# Design review: a minibinder against a cyclic nucleotide-binding domain protein

The target is a cyclic nucleotide-binding domain-containing protein from Geobacteraceae.

Target sequence: MEYLRERLERTGLQRIEMSLQEKTAVLEKSKLGSGMGWQELQTVAGFCAAYVAQPGVTICRQGELSDFLCLISKGRVAIVKEDLHHTVKEIASVGPGQTVGEMALIDGEPRSASVVVQTGVTLLVLSDASFERMAEEAPRLWGKILLRLAQTLSKRLRQTSGILAEYLAES

Starting binder, a 69-residue minibinder: MSDREFLEEQKKKLKKILERHRKVEQYLEELAGGDSEARRFMREMLQRAMKSTAKAIRLIERRLREGDR

Backbone model:
């Protein structure tokens, strides 16, 4: 927690206080929190920290090792990728209710793209360390989140390719 | 339902997702033709999703073993 907060603040994110009730409401409106009851949402909220950032801030960089995910509460971020020819392309824009960085929380691989603030954002951060604590303190919820993240990845594959859609339709 | 039973159920669902991804991987390997940027991108996304799903299964298995102690 202390190491991650320090790193995020150096990047340009500012820690803010957000009540448990406010964080729970953010999760309730999110895809991550879909299908969860209020008590489950409160539990997840207790593991999250809130931040704000101004336009132009790079939250994480392509190629960095990643140990957190972000849930967007307000504002938008761009997903930006640089190819081998140094051509920089915006490949997605992510807004309220959506997450970035969820795969890295599970698999520990370097970030495949950079995340850049487009409009001022408010976001919740769930760190790898906090998710590991959740495995001990709330194992059923932890297991539910693992499944949800895998389902989200499967849905994204289906949405990005018509060729893959038939094989993934039964998910 | 116990925590153990619930986690076993989540693991079963994750294995089903992984198996579907394996079928897609086999399909991509069997496609004729050259490597394109779009096909390479799909392969990368699929490989990342498979790694993440497999890791999620291993995390649940580790948690279940630790719960038995």

All structures and outcomes here are computed, not measured: each edit was judged by comparing how a structure prediction model rated the interface with and without it.

## L46A

Introducing L46A was predicted to raise binding to the target, and the edit was carried forward. Position 46 is in the binder's second helix, where Leu46 had only grazed the target's Leu157. Ala46 packed against that residue. Nearby, binder Val24 also reached Leu157, Tyr27 reached Ala165 and Leu31 reached Leu164, while Ala56 lost its packing on Leu146. A likely reason is size: the smaller side chain may have let the surrounding residues sit closer to the target.

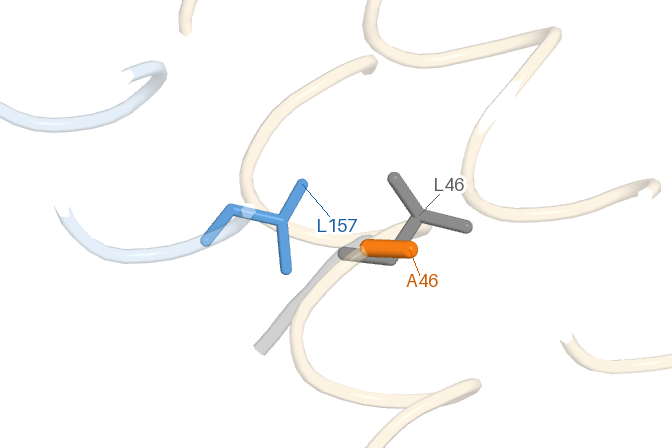
L46A in close-up, with the old side chain in gray, the new one in orange and the target's Leu157 in blue. In every panel, a dashed line is a polar contact in that particular model; the text goes by what most predictions agree on, which may be fewer bonds.

## F6W

When F6W was introduced, the modelled complex with the target was weaker, so the working design kept Phe6. This residue sits early in the binder's first helix, where it packed on the target's Arg140. Trp6 kept that packing and added a side-chain hydrogen bond to the backbone of Arg140. The contacts therefore don't explain the loss. The greater bulk of tryptophan may have been hard to fit, but that is only an inference.

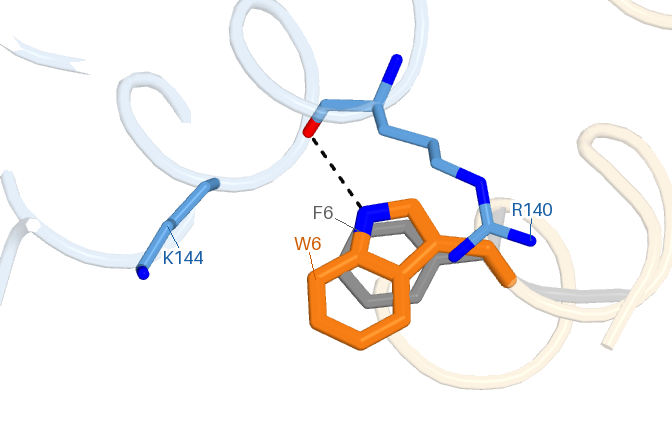
F6W in close-up, with the target's Arg140 and Lys144.

## K55F

Predicted binding to the target after K55F was reduced, and the edit was dropped. Lys55, in the second helix, had packed on the target's Ile106. Phe55 kept that contact and added Asp107, and Leu31 and Ser52 of the binder gained packing too. Against this, binder Lys51 lost its salt bridge with Glu109, and Arg63 lost its packing on Pro139. The large aromatic ring probably cost more in the neighboring contacts than it gave back.

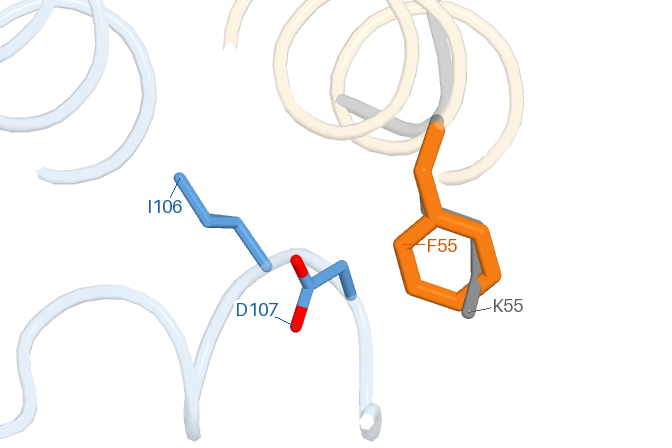
K55F in close-up, with the target's Ile106 and Asp107.

## S52T

In the S52T variant, predicted recognition of the target was improved over the working design, which took on the edit. Ser52, in the second helix, had made a hydrogen bond to the target's Asp107 and packed against it. Thr52 kept the hydrogen bond and also packed on Ile106 and Leu153. Threonine has serine's hydroxyl plus a methyl group, so it could plausibly serve the acidic residue and its greasy neighbors together.

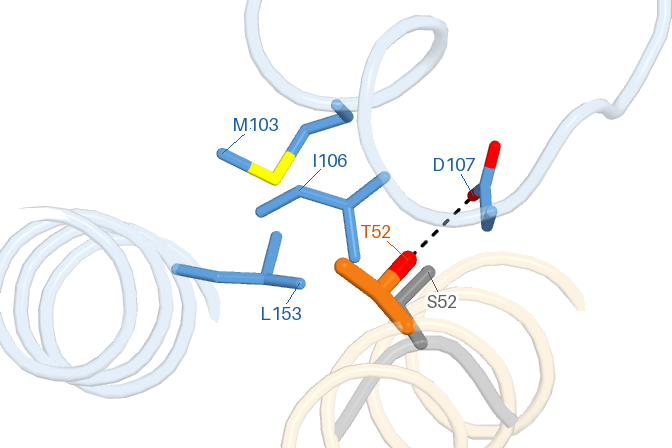
S52T in close-up, with the target's Met103, Ile106, Asp107 and Leu153.

## L59F

The computed verdict on L59F was reduced binding, and Leu59 stayed. This second-helix residue packed on the target's Trp142 and Leu146. Phe59 held both contacts and added Ile106, while binder Lys55 gained a side-chain hydrogen bond to the backbone of Asp107. On paper that is a richer set of contacts, so they don't account for the weaker prediction.

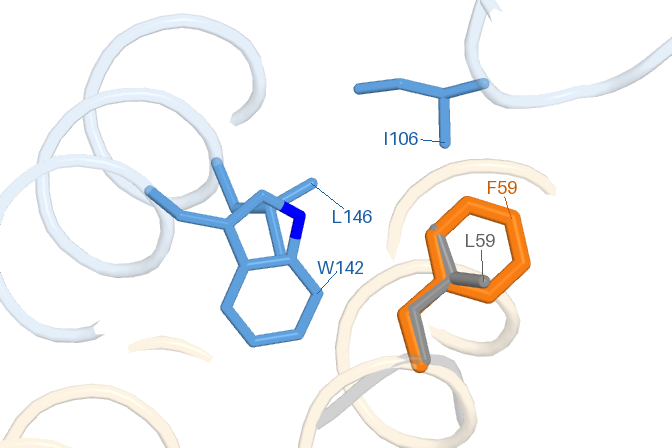
L59F in close-up, with the target's Ile106, Trp142 and Leu146.

## T52D

With T52D taken on, the binder's engagement with the target was expected to be badly impaired, and the working design kept Thr52. The threonine had combined a hydrogen bond to the target's Asp107 with packing on Ile106 and Leu153. Asp52 lost the hydrogen bond and both greasy contacts, and was left beside Asp107. Two negative charges side by side would be expected to repel, which probably explains much of the large drop.

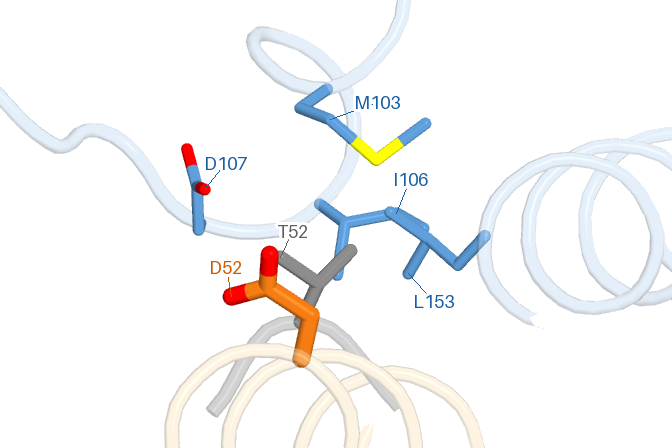
T52D in close-up, with the target's Met103, Ile106, Asp107 and Leu153.

## L59I

Introducing L59I was predicted to lower binding to the target by a large margin, so Leu59 stayed again. The leucine's packing on the target's Trp142 and Leu146 had no dependable replacement, because the model could not place Ile59 with confidence. Isoleucine is as greasy as leucine and the same size, but branches closer to the backbone. The side chain's shape therefore seems to matter here as well as its oiliness.

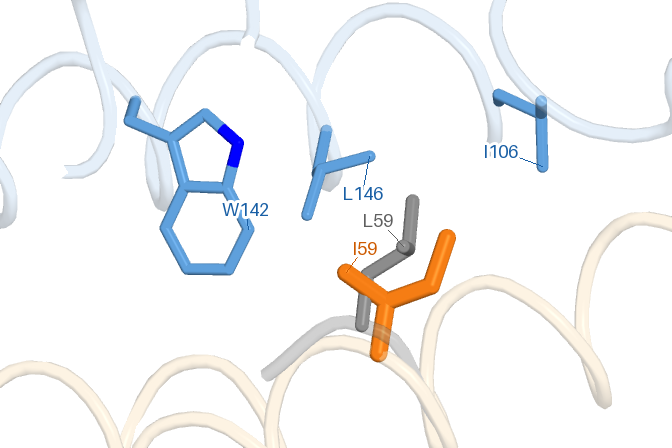
L59I in close-up, with the target's Ile106, Trp142 and Leu146.

## L7R with K51D

When L7R and K51D were introduced together, the modelled complex with the target was far weaker, and neither was kept. Leu7, in the first helix, had packed on the target's Pro139 and Trp142. Lys51, in the second, lay at the edge of contact with Glu109. Neither new side chain was placed with confidence. Arg7 puts a charge where a greasy residue had been, and Asp51 puts a negative charge near an acidic one. Either could have hurt, and the pair can't be separated.

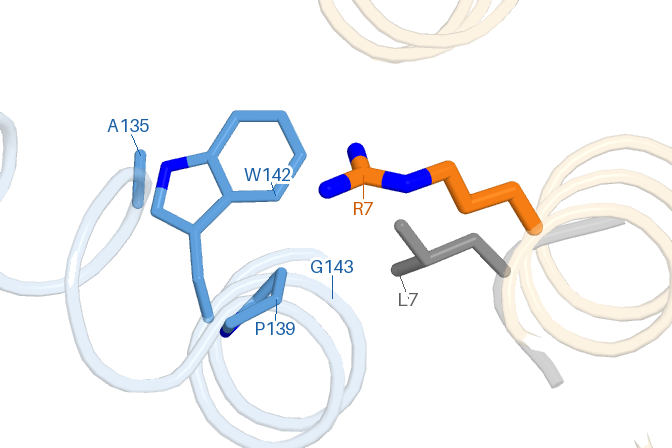
L7R in close-up, with the target's Ala135, Pro139, Trp142 and Gly143.

## F6M

Predicted binding to the target after F6M was reduced, and Phe6 was retained. In the working design it packed on both Arg140 and Lys144 of the target. Met6 held only Arg140, although binder Gln10 gained a side-chain hydrogen bond to that residue's backbone. Methionine is greasy but has no aromatic ring, and a ring can sit favorably against positively charged side chains. With Trp6 also predicted to be weaker, phenylalanine's combination of ring and moderate size may be what suits this spot.

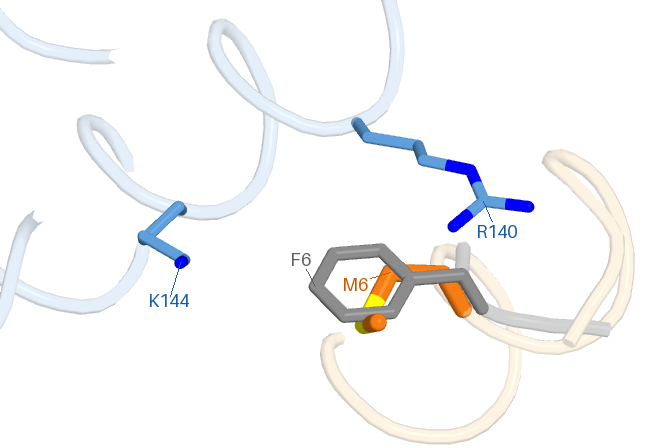
F6M in close-up, with the target's Arg140 and Lys144.

## L14W with I17L

In the variant carrying L14W and I17L, predicted recognition of the target was much poorer than in the working design, which stayed as it was. Both positions lie in the first helix. Leu14 had packed on the target's Leu147, and Ile17 on Ala150 and Gln151. The model placed neither replacement with confidence. Tryptophan is far larger than leucine, whereas I17L is a mild exchange, so crowding at position 14 is a reasonable suspicion. The combined test can't confirm it.

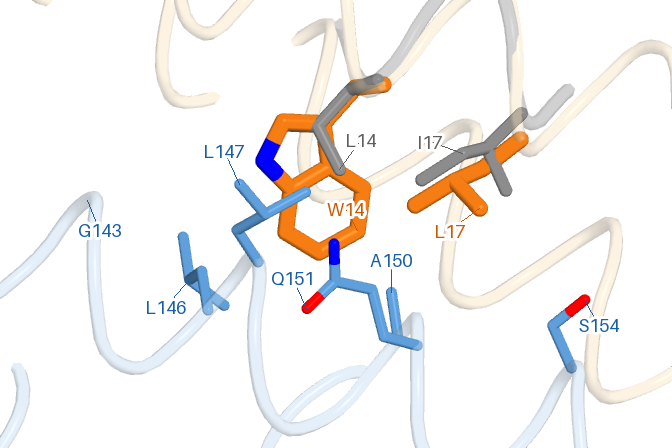
L14W and I17L in close-up, with the target's Gly143, Leu146, Leu147, Ala150, Gln151 and Ser154.

## R63K

The computed verdict on R63K was essentially unchanged binding, so the working design kept Arg63. Late in the second helix, this arginine made a side-chain hydrogen bond to the backbone of the target's Ala135 and packed on Ala135, Pro139 and Trp142. Lys63 kept the hydrogen bond and the Trp142 contact, and gained a salt bridge with Glu136, but lost its packing on Ala135 and Pro139. The gain and the losses may roughly cancel, since both side chains are long and positively charged.

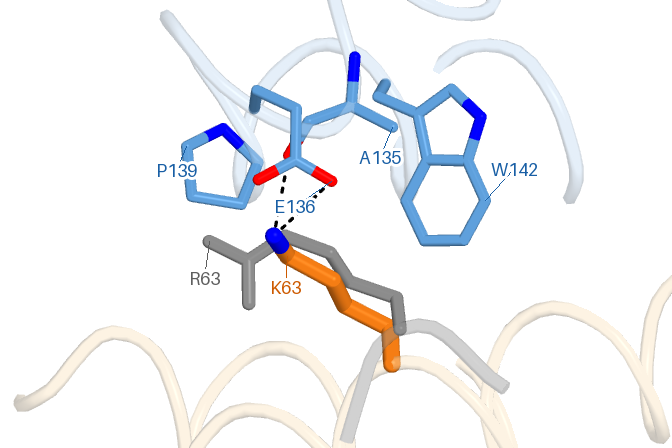
R63K in close-up, with the target's Ala135, Glu136, Pro139 and Trp142.

## R20E with K55A

With R20E and K55A taken on together, the binder's engagement with the target was expected to be enhanced, and both edits were carried forward. Arg20, in the first helix, had sat near the target's Arg158, like charge against like. Glu20 formed a salt bridge with Arg158 and a hydrogen bond to Ser154. In the second helix, Ala55 kept the packing on Ile106 and added Asp107. Elsewhere, binder Glu37 gained a salt bridge with Lys89, Phe41 packed on Ile91, and Arg48 made a side-chain hydrogen bond to the backbone of Pro110. The charge reversal at position 20 is a plausible contributor, but the edits were not tested apart.

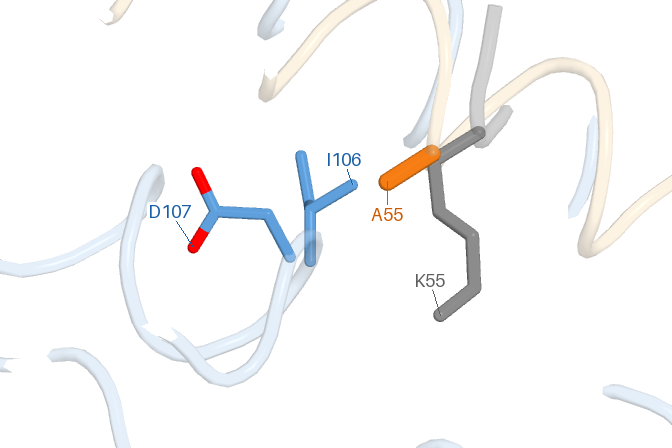
K55A in close-up, with the target's Ile106 and Asp107.

## M42L

Introducing M42L was predicted to leave binding to the target about intact, and Met42 stayed. In the second helix, it packed on the target's Thr160, Ser161 and Leu164. Leu42 kept Thr160 and Leu164 but lost Ser161. The two side chains are similarly greasy and close in size, which fits the small effect.

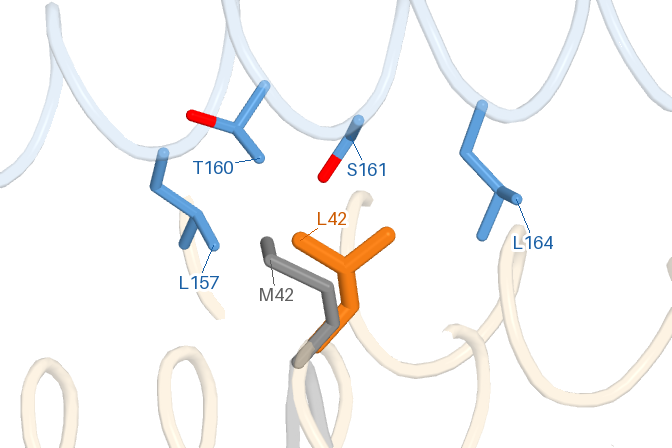
M42L in close-up, with the target's Leu157, Thr160, Ser161 and Leu164.

## L14V with R48E

When L14V and R48E were introduced together, the modelled complex with the target was weaker, and both were dropped. Val14 kept the first-helix packing on the target's Leu147. The larger change was in the second helix, where Arg48 had packed on Met103, formed a salt bridge with Asp107 and made side-chain hydrogen bonds to the backbone of Glu109 and Pro110. Glu48 kept only slight contact with Lys81, Met103 and Ser112. A negative charge suits this acidic patch poorly, though the pairing leaves the share of each edit open.

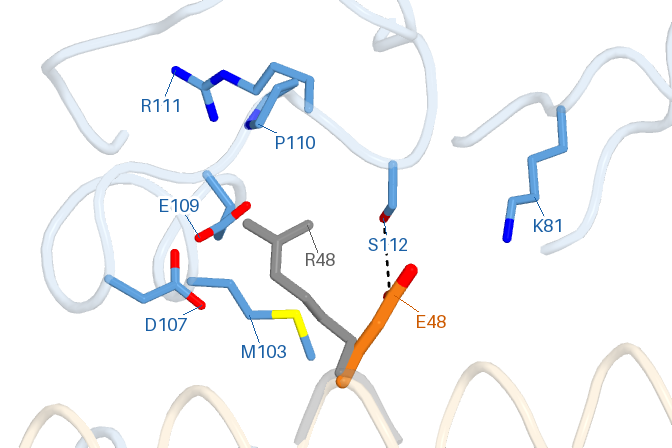
R48E in close-up, with the target's Lys81, Met103, Asp107, Glu109, Pro110, Arg111 and Ser112.

## Q10M

Predicted binding to the target after Q10M was about unchanged, and Gln10 was kept. This first-helix residue only brushed the target's Gly143, Lys144 and Leu147. Met10 packed properly on Gly143 and Leu147. Elsewhere, however, binder Glu37 lost its salt bridge with Lys89, and Arg63 lost its packing on Ala135 and Pro139. Those losses may have offset the greasy contact gained.

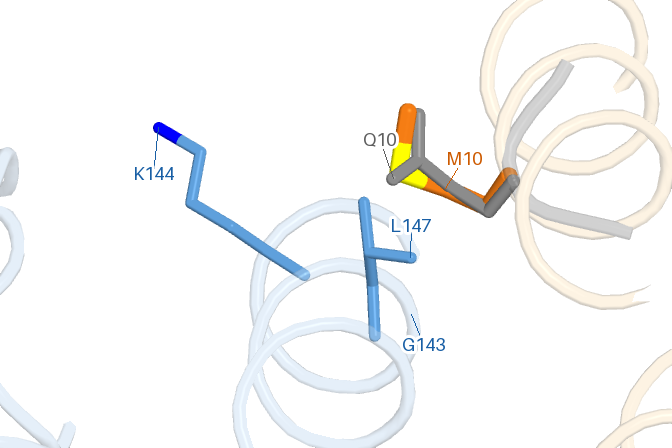
Q10M in close-up, with the target's Gly143, Lys144 and Leu147.

## R48L

In the R48L variant, predicted recognition of the target was poorer than in the working design, which kept Arg48. Leu48 still packed on the target's Met103, but the salt bridge with Asp107 and the hydrogen bonds to the backbone of Glu109 and Pro110 were gone. Binder Glu20 also lost its hydrogen bond to Ser154. Leucine can fill space but can't replace a positive charge or its hydrogen bonds, which probably explains the loss.

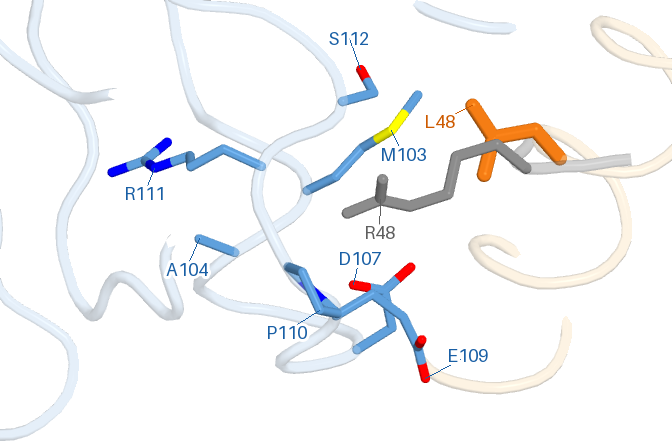
R48L in close-up, with the target's Met103, Ala104, Asp107, Glu109, Pro110, Arg111 and Ser112.

## The best design

The overall best was the working design carrying R20E, L46A, S52T and K55A. It was predicted to bind far better than the starting binder, with a confidently modelled interface.

Final binder: MSDREFLEEQKKKLKKILEEHRKVEQYLEELAGGDSEARRFMREMAQRAMKTTAAAIRLIERRLREGDR

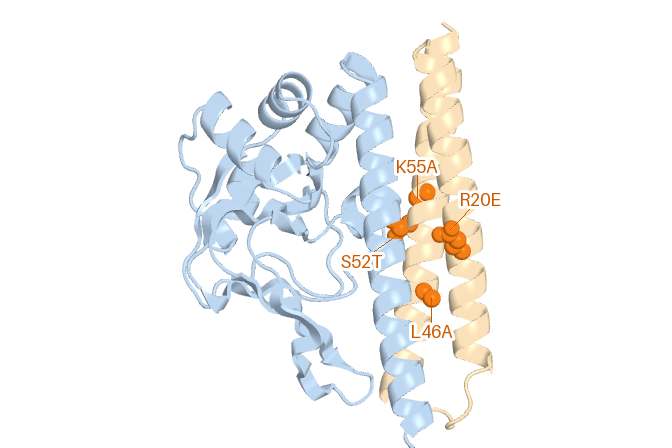
The whole final complex, with the target in pale blue, the binder in pale orange and the side chains that differ from the start as orange spheres.

## What this target wants from a binder

The predictions favor a greasy core flanked by well-matched charges. Around the target's Trp142 and Leu146, position 59 favored leucine over both phenylalanine and isoleucine. Leu7 and Leu14 are best left alone, although their replacements were tested only alongside other edits. Position 6 favored phenylalanine over tryptophan and methionine beside Arg140 and Lys144.

The acidic patch around Asp107 and Glu109 calls for positive charge or a hydroxyl. Arginine at 48 was favored over leucine, and glutamate there also did poorly in a paired test. At 52, threonine was favored over serine, and aspartate should be avoided. Lys51 is worth keeping opposite Glu109, with the caution that its replacement was tested only in a pair. Near Arg158 the need reverses, and glutamate at 20 looks suitable, though it arrived together with K55A.

Small side chains suit the second helix where it runs close to the target. Alanine was favored at 46 and was part of a favorable pair at 55, where phenylalanine was not. Positions 10, 42 and 63 tolerated the similar or greasier residues tried, so they offer room to vary but little predicted gain so far.